# Design review: an antibody Fv against a DUF1798 family protein

The binder covered a mostly helical surface of a DUF1798 family protein from Bacillaceae, where exposed phenylalanine and leucine side chains lay among charged ones. Every structure and outcome here was computed rather than measured, so each verdict on binding is a prediction from a modelled interface.

Target sequence: MFKMPEHLHDIINQIYKNLLEKSLKRYEAGNKVDRKDLDEFERVKEETAPIFELITEWEQEVTENMANLNVMPNQVENTKDNMELLLLHSYYIDVRRKRFMELYHSIDYIMNRILND

Starting Fv: VH: QVQLVQSGAEVKKPGASVKVSCKASGYTLTTYDIHWVRQAPGQGLEWMGTIYPRFGLENYAQKFQGRVSMTRDTSTSTVYMELSSLRYEDTAVYYCARTYRERIGRRGYRETNALDYWGQGTLVTVSS VL: QSVLTQPASVSGSPGQSITISCTGTSSDIGGLKSASWYQQHPGKAPKLMIYEVSKRPSGVSSRFSGSKSGNTASLTISGLQAEDEADYYCFSKARKAQYVFGGGTKLTVL

Folding the sequences together gives this model.
């Protein structure tokens, strides 16, 4: 029986807490960041930096363990892209809620596949 | 190996435009910010602007606002700087440079405001 | 005129120490917490020597050190060697995501 690396499980927990939950709350609050406001851009850049690093760590850990996980390479690439889009859309609020929730649910689906074998 | 490889030297007439490319290899383009810096003959370094490939955003030095455009193509790992309405004083070597990210713990990196990798430079000569 | 002021030139003899200053002349620069230093030999791209005032990237000699006091950052080169002869630039982030280089300092090793 494959035992998921403790580090990967921790990364997925942080993704739920710091990316999925927080991005949904931010999107629903509706406080759109103006792309032309340079002070706001600097805040967004600072706040998103550790989350982009978390996404990269997730991609690396999943890829290194792919033979033992129930995901395909294209699913990993697409999920990374969806996490990055979800994060940025949560600040700029530049897609409709239907599209935002499609990204959210796509990410959740893949994470559950990894967590449940 | 991290590399930034720029397009070759160009000769342009006053009033023309020039577009310089900077191809990144050895890392993922969107992970780092790219600055454009120029140096006229015998002169110091002059910051022109920054492109933020991850955000699809750019910020230009006030001096170049309205004449400079920076773009990215993530599929080719390349950024571009275009300078329009060229003047004789735009004769310079143009550099792209990548921000330095400091490793912190096992969790990742922290971005700094310093520039660790530079392209080889592109000489642009504005001449009649 | 640059908002980061450096002396136009400095000189020293082999084995000595020298210091190059970089002083902010505008409130937009603040305390130079992001100051970095670059060495440039003729015909070559600049090389990062010091970042965030006093930190050295991997591969830079410990003969290079940085410090700040108030709105002045300093680069100190100890045990001067002939290859240290180059132009040196300070660089700092300013307000509104602007960045600025100092005017540069030519170091001559006599």
């Amino acid at each position: 029986m494959f035992k998921m690396p403790e580090h990967l499980h921790d990364i997925i927990n942080q993704i739920y807490k710091n990316l999925l939950e927080k991005s949904l709350k931010r999107y629903e609050a509706g406080n759109k960041v103006d792309r032309k406001d340079l002070d706001e851009f600097e805040r967004v850049k600072e706040e998103t930096a550790p989350i982009f690093e978390l996404i990269t760590e997730w991609e690396q850990e999943v890829t290194e363990n792919m033979a033992n996980l129930n995901v395909m390479p294209n699913q990993v690439e697409n999920t990374k892209d969806n996490m990055e889009l979800l994060l940025l859309h949560s600040y700029y609020i530049d897609v409709r809620r239907k599209r935002f929730m499609e990204l959210y649910h796509s990410i959740d689906y893949i994470m559950n596949r990894i967590l449940n074998d | 190996q991290v590399q930034l490889v720029q397009s070759g030297a160009e000769v342009k007439k006053p009033g023309a435009s020039v577009k310089v490319s900077c191809k990144a290899s050895g890392y993922t383009l969107t992970t780092y910010d790219i600055h454009w810096v120029r140096q006229a003959p015998g002169q110091g370094l002059e910051w022109m602007g920054t492109i933020y490939p991850r955000f699809g955003l750019e910020n230009y030095a006030q001096k170049f606002q309205g004449r400079v455009s920076m773009t990215r193509d993530t599929s080719t790992s390349t950024v571009y700087m275009e300078l329009s309405s060229l003047r004789y004083e735009d004769t310079a070597v143009y550099y792209c440079a990548r921000t330095y990210r400091e490793r912190i713990g096992r969790r990742g990196y922290r971005e700094t405001n310093a520039l660790d990798y530079w392209g080889q430079g592109t000489l642009v000569t504005v001449s009649s | 005129q640059s908002v980061l002021t450096q002396p136009a030139s400095v000189s020293g003899s082999p084995g000595q120490s020298i210091t190059i200053s970089c002083t902010g002349t505008s409130s937009d620069i603040g305390g130079l917490k992001s100051a970095s230093w670059y060495q440039q030999h003729p015909g070559k791209a600049p090389k990062l020597m010091i970042y965030e005032v006093s930190k050295r990237p991997s591969g830079v000699s410990s003969r290079f050190s940085g410090s700040k006091s108030g709105n002045t950052a300093s680069l100190t080169i100890s045990g001067l060697q002939a290859e240290d002869e180059a132009d040196y630039y300070c660089f700092s982030k300013a307000r509104k995501a602007q960045y600025v280089f100092g005017g540069g300092t030519k170091l001559t090793v006599l």

Numbering runs sequentially along each chain and follows no antibody scheme. In the starting model, heavy-chain Y52, F55 and L57 of CDR-H2 gathered around target F41, while heavy-chain N59 rested against target L38. Salt bridges surrounded this cluster: heavy-chain D33 and E111 paired with target K45, heavy-chain R54 with target E84, heavy-chain R101 with target E53, and light-chain K93 with target E42.

Each variant carried one edit and was compared with the template, meaning the best design up to that point.

## Variant 1: heavy-chain Y to S at position 109

Y to S at position 109, within heavy-chain CDR-H3, was predicted to favor binding to the target. The tyrosine had only grazed target E53, whereas the serine hydrogen-bonded to it through both backbone and side chain. A hydroxyl held close to the main chain may have suited this carboxylate better than one at the end of a bulky ring. S109 was carried forward into the template.

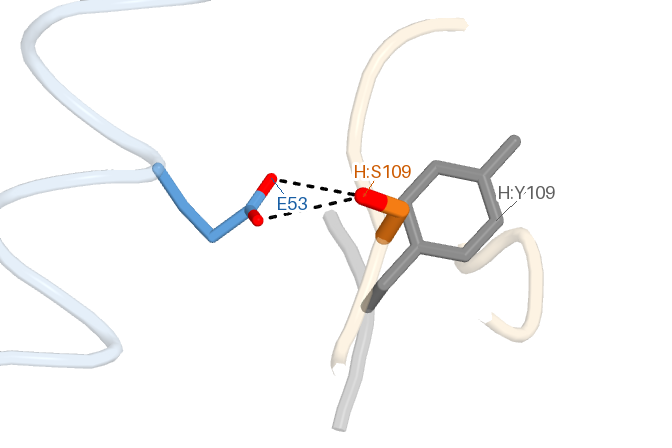
Heavy-chain Y to S at position 109 beside target E53, with the old side chain in gray, the new one in orange and the target residue in blue. Throughout, dashed lines are the polar contacts of just the one model drawn; the text goes by what most predictions agree on, which may be fewer bonds.

## Variant 2: heavy-chain R to I at position 54

R to I at position 54, in heavy-chain CDR-H2, was flagged as far down in predicted affinity. The arginine had done two jobs, lying against target F52 and forming a salt bridge with target E84. Isoleucine touched both residues but had no charge to offer the glutamate, which suggested that packing alone was not enough here. The template kept R54.

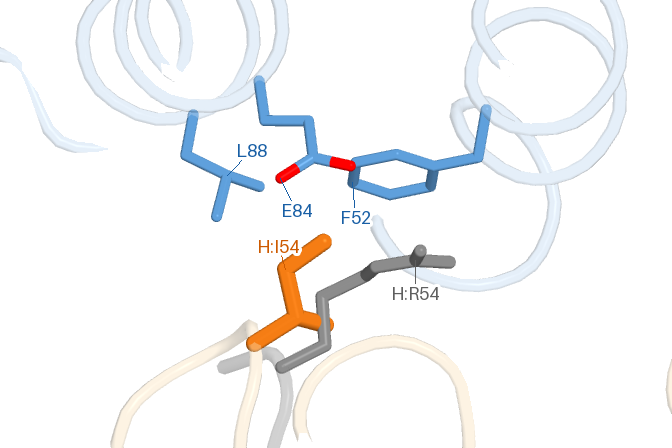
Heavy-chain R to I at position 54, with target F52, E84 and L88.

## Variant 3: heavy-chain Y to N at position 52

Carrying Y to N at position 52 of heavy-chain CDR-H2, the Fv was expected to be a much weaker binder than the template. The tyrosine had rested against target F41 and K45, and the variant could not be placed reliably on the target. A small polar amide probably could not replace a ring that met both a phenyl group and the long side chain of a lysine. The edit was dropped.

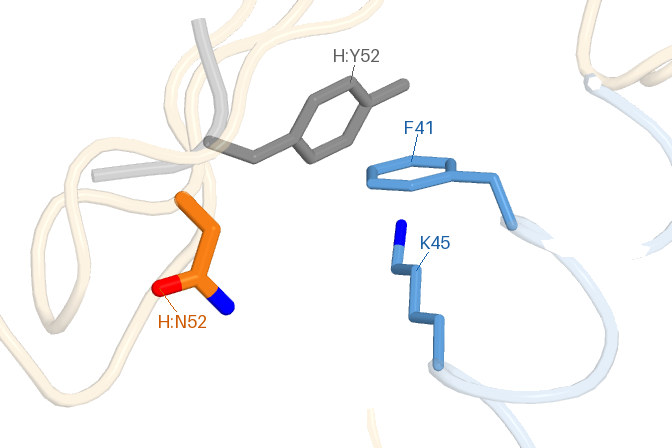
Heavy-chain Y to N at position 52, with target F41 and K45.

## Variant 4: heavy-chain R to Y at position 54

R to Y at position 54 of the heavy chain strongly disfavored modelled binding. No dependable binding arrangement emerged to compare with the arginine's contacts to target F52 and E84. Tyrosine could in principle pack against a phenylalanine, but like isoleucine it lacked the positive charge for the salt bridge, a plausible shared cause. R54 stayed.

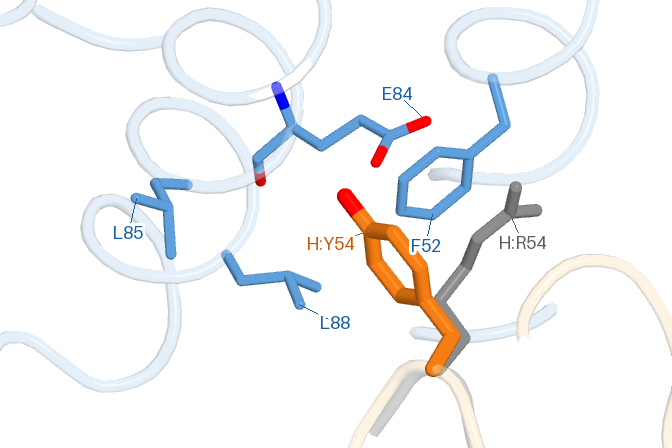
Heavy-chain R to Y at position 54, laid onto the template's pose, with target F52, E84, L85 and L88.

## Variant 5: heavy-chain L to E at position 57

For L to E at position 57, in heavy-chain CDR-H2, predicted affinity was down. The leucine had packed against target F41 and against R35, a target loop residue. Glutamate still reached F41 and formed a salt bridge with R35. Nearby, heavy-chain F55 lost its backbone hydrogen bond to target R35 and gained contact with target F52.

The new charge pair apparently did not repay the cost of putting a carboxylate beside an aromatic patch, where it would have to shed some of its water. The template was unchanged.

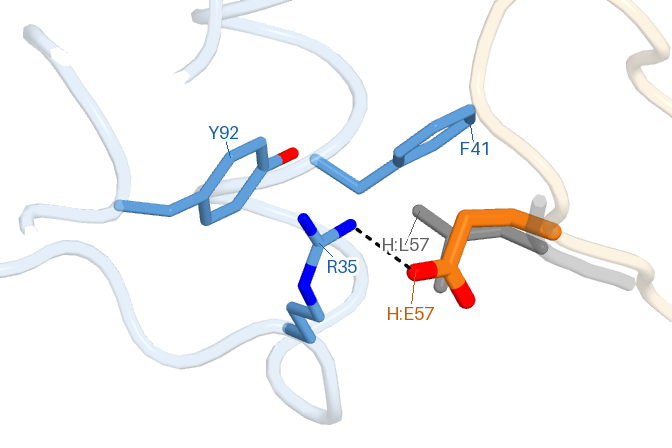
Heavy-chain L to E at position 57, with target R35, F41 and Y92.

## Variant 6: heavy-chain R to P at position 54

With R to P at position 54 of the heavy chain, the Fv was predicted to bind far more weakly than the template. Its placement was too uncertain to read contacts from. Proline had neither the arginine's length for packing along target F52 nor its charge for target E84, and its constrained backbone may also have distorted CDR-H2. The edit was not kept.

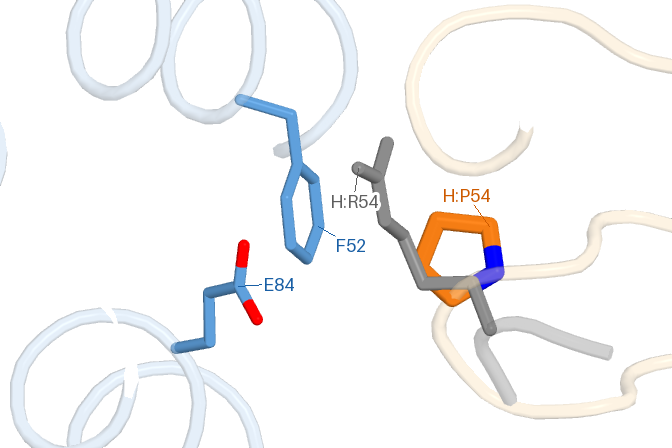
Heavy-chain R to P at position 54, with target F52 and E84.

## Variant 7: heavy-chain L to G at position 57

L to G at position 57 of the heavy chain was computed to disfavor binding by a wide margin. The leucine's contacts with target R35 and F41 disappeared, and glycine made no lasting contact of its own. Heavy-chain F55 again picked up target F52, without making up the difference. Removing the side chain probably left target F41 less covered and may have loosened the loop. The edit was discarded.

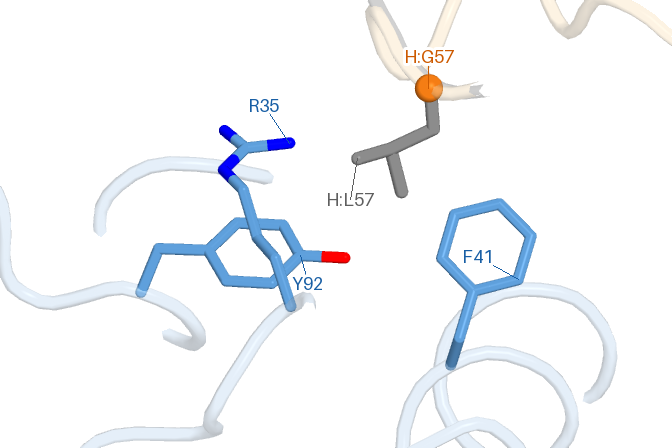
Heavy-chain L to G at position 57, with target R35, F41 and Y92.

## Variant 8: heavy-chain Y to W at position 52

Y to W at position 52 of the heavy chain was flagged as down in predicted affinity. Tryptophan met target F41 and K45 as tyrosine had, and heavy-chain F55 gained contact with target F52, so the contacts did not explain the decline. The loss was smaller than with asparagine, consistent with a site that accepted a large ring but fitted tyrosine better. Y52 remained in the template.

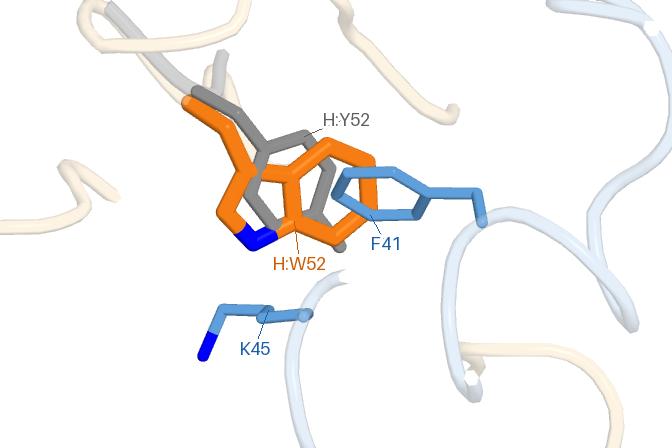
Heavy-chain Y to W at position 52, with target F41 and K45.

## Variant 9: heavy-chain L to D at position 57

Carrying L to D at position 57 of the heavy chain, the Fv was expected to be a far weaker binder than the template. No trustworthy complex showed what replaced the leucine's packing against target R35 and F41. Aspartate, one methylene shorter than glutamate, may have brought the same cost in charge without enough reach to touch F41, which would explain its larger loss. It was not carried forward.

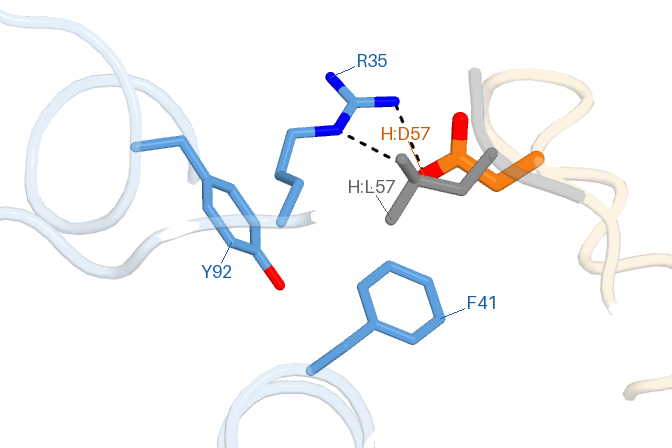
Heavy-chain L to D at position 57, with target R35, F41 and Y92.

## Variant 10: light-chain K to F at position 96

K to F at position 96, within light-chain CDR-L3, heavily disfavored predicted binding. The lysine had only brushed target L38 and E42, yet the variant had no well-defined position on the target. Such faint contacts did not account for so large a loss. The charge may have helped near the acidic E42, or the ring may have crowded the loop. The template kept K96.

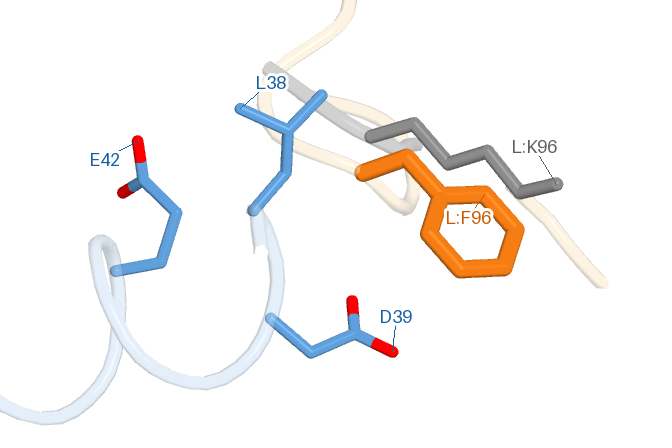
Light-chain K to F at position 96, with target L38, D39 and E42.

## Variant 11: heavy-chain R to W at position 110

Predicted affinity went down with R to W at position 110, in heavy-chain CDR-H3. Neither side chain held a persistent contact with the target, so the contacts offered no explanation. An indirect effect on loop shape or overall charge was possible. The edit was dropped.

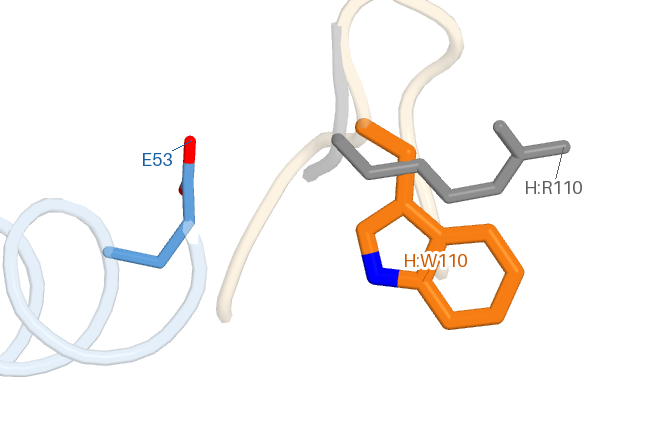
Heavy-chain R to W at position 110, with target E53.

## Variant 12: heavy-chain Y to H at position 52

With Y to H at position 52 of the heavy chain, the Fv was modelled as a much weaker binder than the template. Histidine kept the contact with target F41 but lost the one with target K45. The salt bridge from heavy-chain E111 to K45 also went, as did the packing of heavy-chain N59 against target L38.

Read alongside asparagine and tryptophan, this suggested that the position needed a ring large enough to span F41 and K45, perhaps also steadying that lysine for its salt bridge. Y52 stayed.

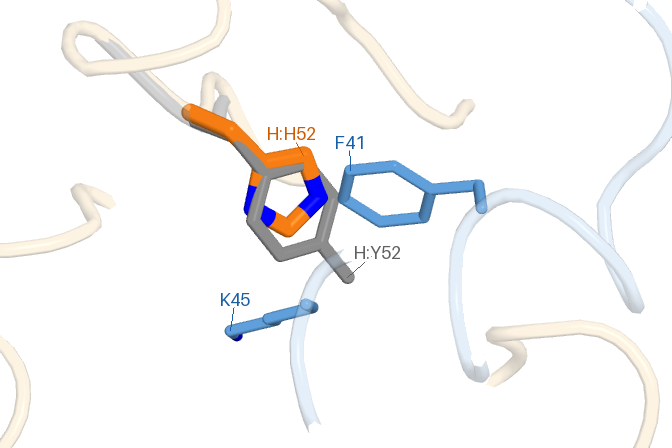
Heavy-chain Y to H at position 52, with target F41 and K45.

## Variant 13: heavy-chain R to D at position 54

R to D at position 54 of the heavy chain was predicted to disfavor binding severely. The modelled complex was unreliable, but in the template's arrangement the edit would have set a negative charge near target E84 and removed most of the chain that lay against target F52. Repulsion may therefore have added to the missing salt bridge common to all four replacements. The template retained R54.

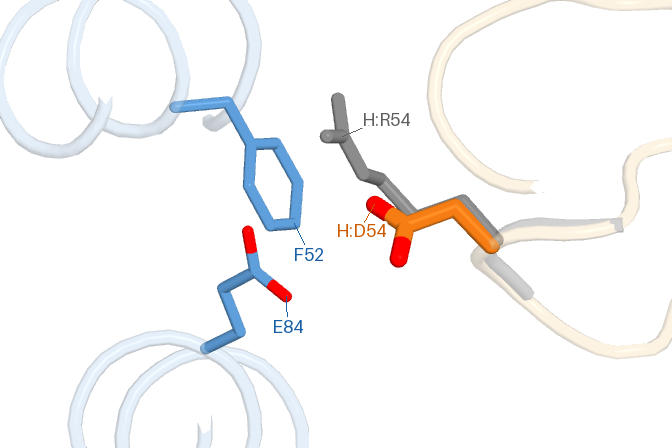
Heavy-chain R to D at position 54, laid onto the template's pose, with target F52 and E84.

## Variant 14: heavy-chain F to M at position 55

F to M at position 55, in heavy-chain CDR-H2, was flagged as sharply down in predicted affinity. The phenylalanine had sat among target F41, K45 and L88, with a backbone hydrogen bond to target R35. Methionine kept F41 and K45 and added target V44, but lost L88 and the hydrogen bond. Heavy-chain S109 also lost its backbone hydrogen bond to target E53. A slim, flexible chain probably filled this site less well than a broad, rigid ring, and the edit was not kept.

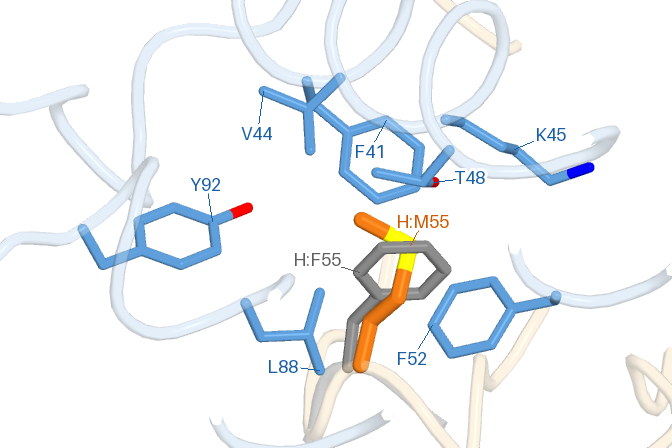
Heavy-chain F to M at position 55, with target F41, V44, K45, T48, F52, L88 and Y92.

## Variant 15: heavy-chain F to L at position 55

Carrying F to L at position 55 of the heavy chain, the Fv was expected to bind far more weakly than the template. Of the phenylalanine's partners, leucine retained only target L88, and the salt bridge between heavy-chain E111 and target K45 was lost too. Methionine and leucine had each covered just part of the site, implying that size and shape mattered along with hydrophobicity. F55 remained.

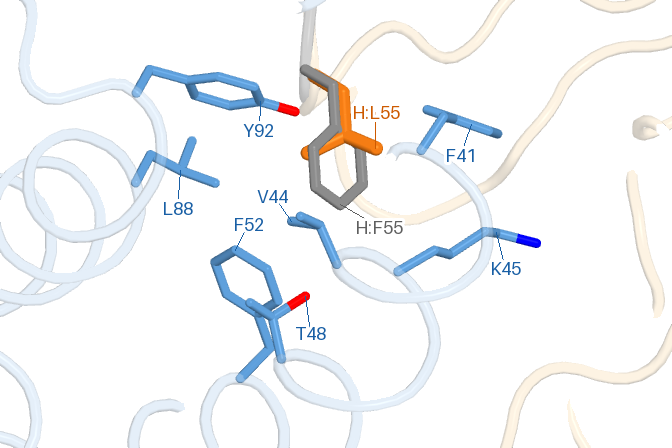
Heavy-chain F to L at position 55, with target F41, V44, K45, T48, F52, L88 and Y92.

## Variant 16: heavy-chain L to F at position 57

L to F at position 57 of the heavy chain favored predicted binding to the target. Phenylalanine kept the leucine's contact with target F41 and exchanged target R35 for target L38. Two backbone hydrogen bonds were lost, from heavy-chain F55 to target R35 and from heavy-chain S109 to target E53.

Laying a larger nonpolar surface across two hydrophobic residues apparently outweighed those losses, a reading that also fitted the declines with glycine and both acids. This variant became the template.

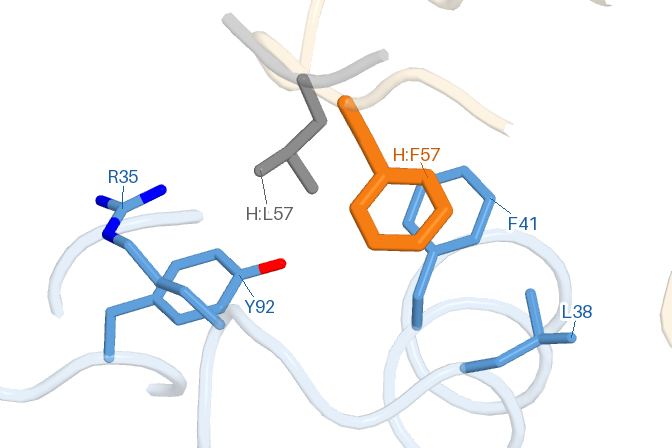
Heavy-chain L to F at position 57, with target R35, L38, F41 and Y92.

## The design with heavy-chain S109 and F57

The best design overall combined two heavy-chain edits, Y to S at position 109 and L to F at position 57. It was predicted to bind far better than the starting Fv, and its interface was modelled with confidence.

Final Fv: VH: QVQLVQSGAEVKKPGASVKVSCKASGYTLTTYDIHWVRQAPGQGLEWMGTIYPRFGFENYAQKFQGRVSMTRDTSTSTVYMELSSLRYEDTAVYYCARTYRERIGRRGSRETNALDYWGQGTLVTVSS VL: QSVLTQPASVSGSPGQSITISCTGTSSDIGGLKSASWYQQHPGKAPKLMIYEVSKRPSGVSSRFSGSKSGNTASLTISGLQAEDEADYYCFSKARKAQYVFGGGTKLTVL

All the starting salt bridges were present. Heavy-chain R107 now also lay against target E57, hydrogen-bonded to target Q60 and formed salt bridges with target E61 and E64. Light-chain A97, which had begun with a backbone hydrogen bond to target E42, packed against target L38 instead. Neither change could be assigned to a particular edit.

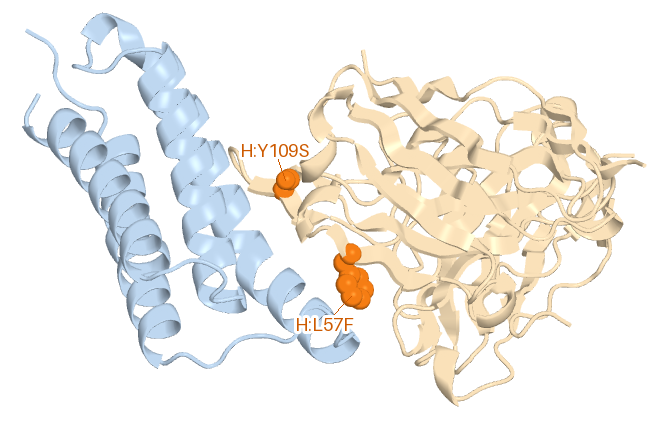
The whole final complex, with the target in pale blue, the binder in pale orange and the side chains that differ from the start as orange spheres.

## What the predictions favored for this target

The predictions favored an aromatic CDR-H2 cluster around target F41. On the heavy chain, position 52 did best with tyrosine spanning target F41 and K45, position 55 with phenylalanine reaching target F41, K45, F52 and L88, and position 57 with phenylalanine covering target L38 and F41.

Around that cluster, they favored arginine at heavy-chain position 54 for target F52 and E84, and serine over tyrosine at heavy-chain position 109 for target E53. Heavy-chain D33, R101, R107 and E111 and light-chain K93 supplied complementary charges, although no variant tested them.

The edits to avoid were those that removed the positive charge at heavy-chain position 54, shrank or enlarged the tyrosine at 52, replaced the ring at 55 with a nonaromatic chain, or put glycine or an acid at 57. Swapping light-chain K96 or heavy-chain R110 for an aromatic residue also lowered predicted binding, so having little contact with the target did not make a position safe to change.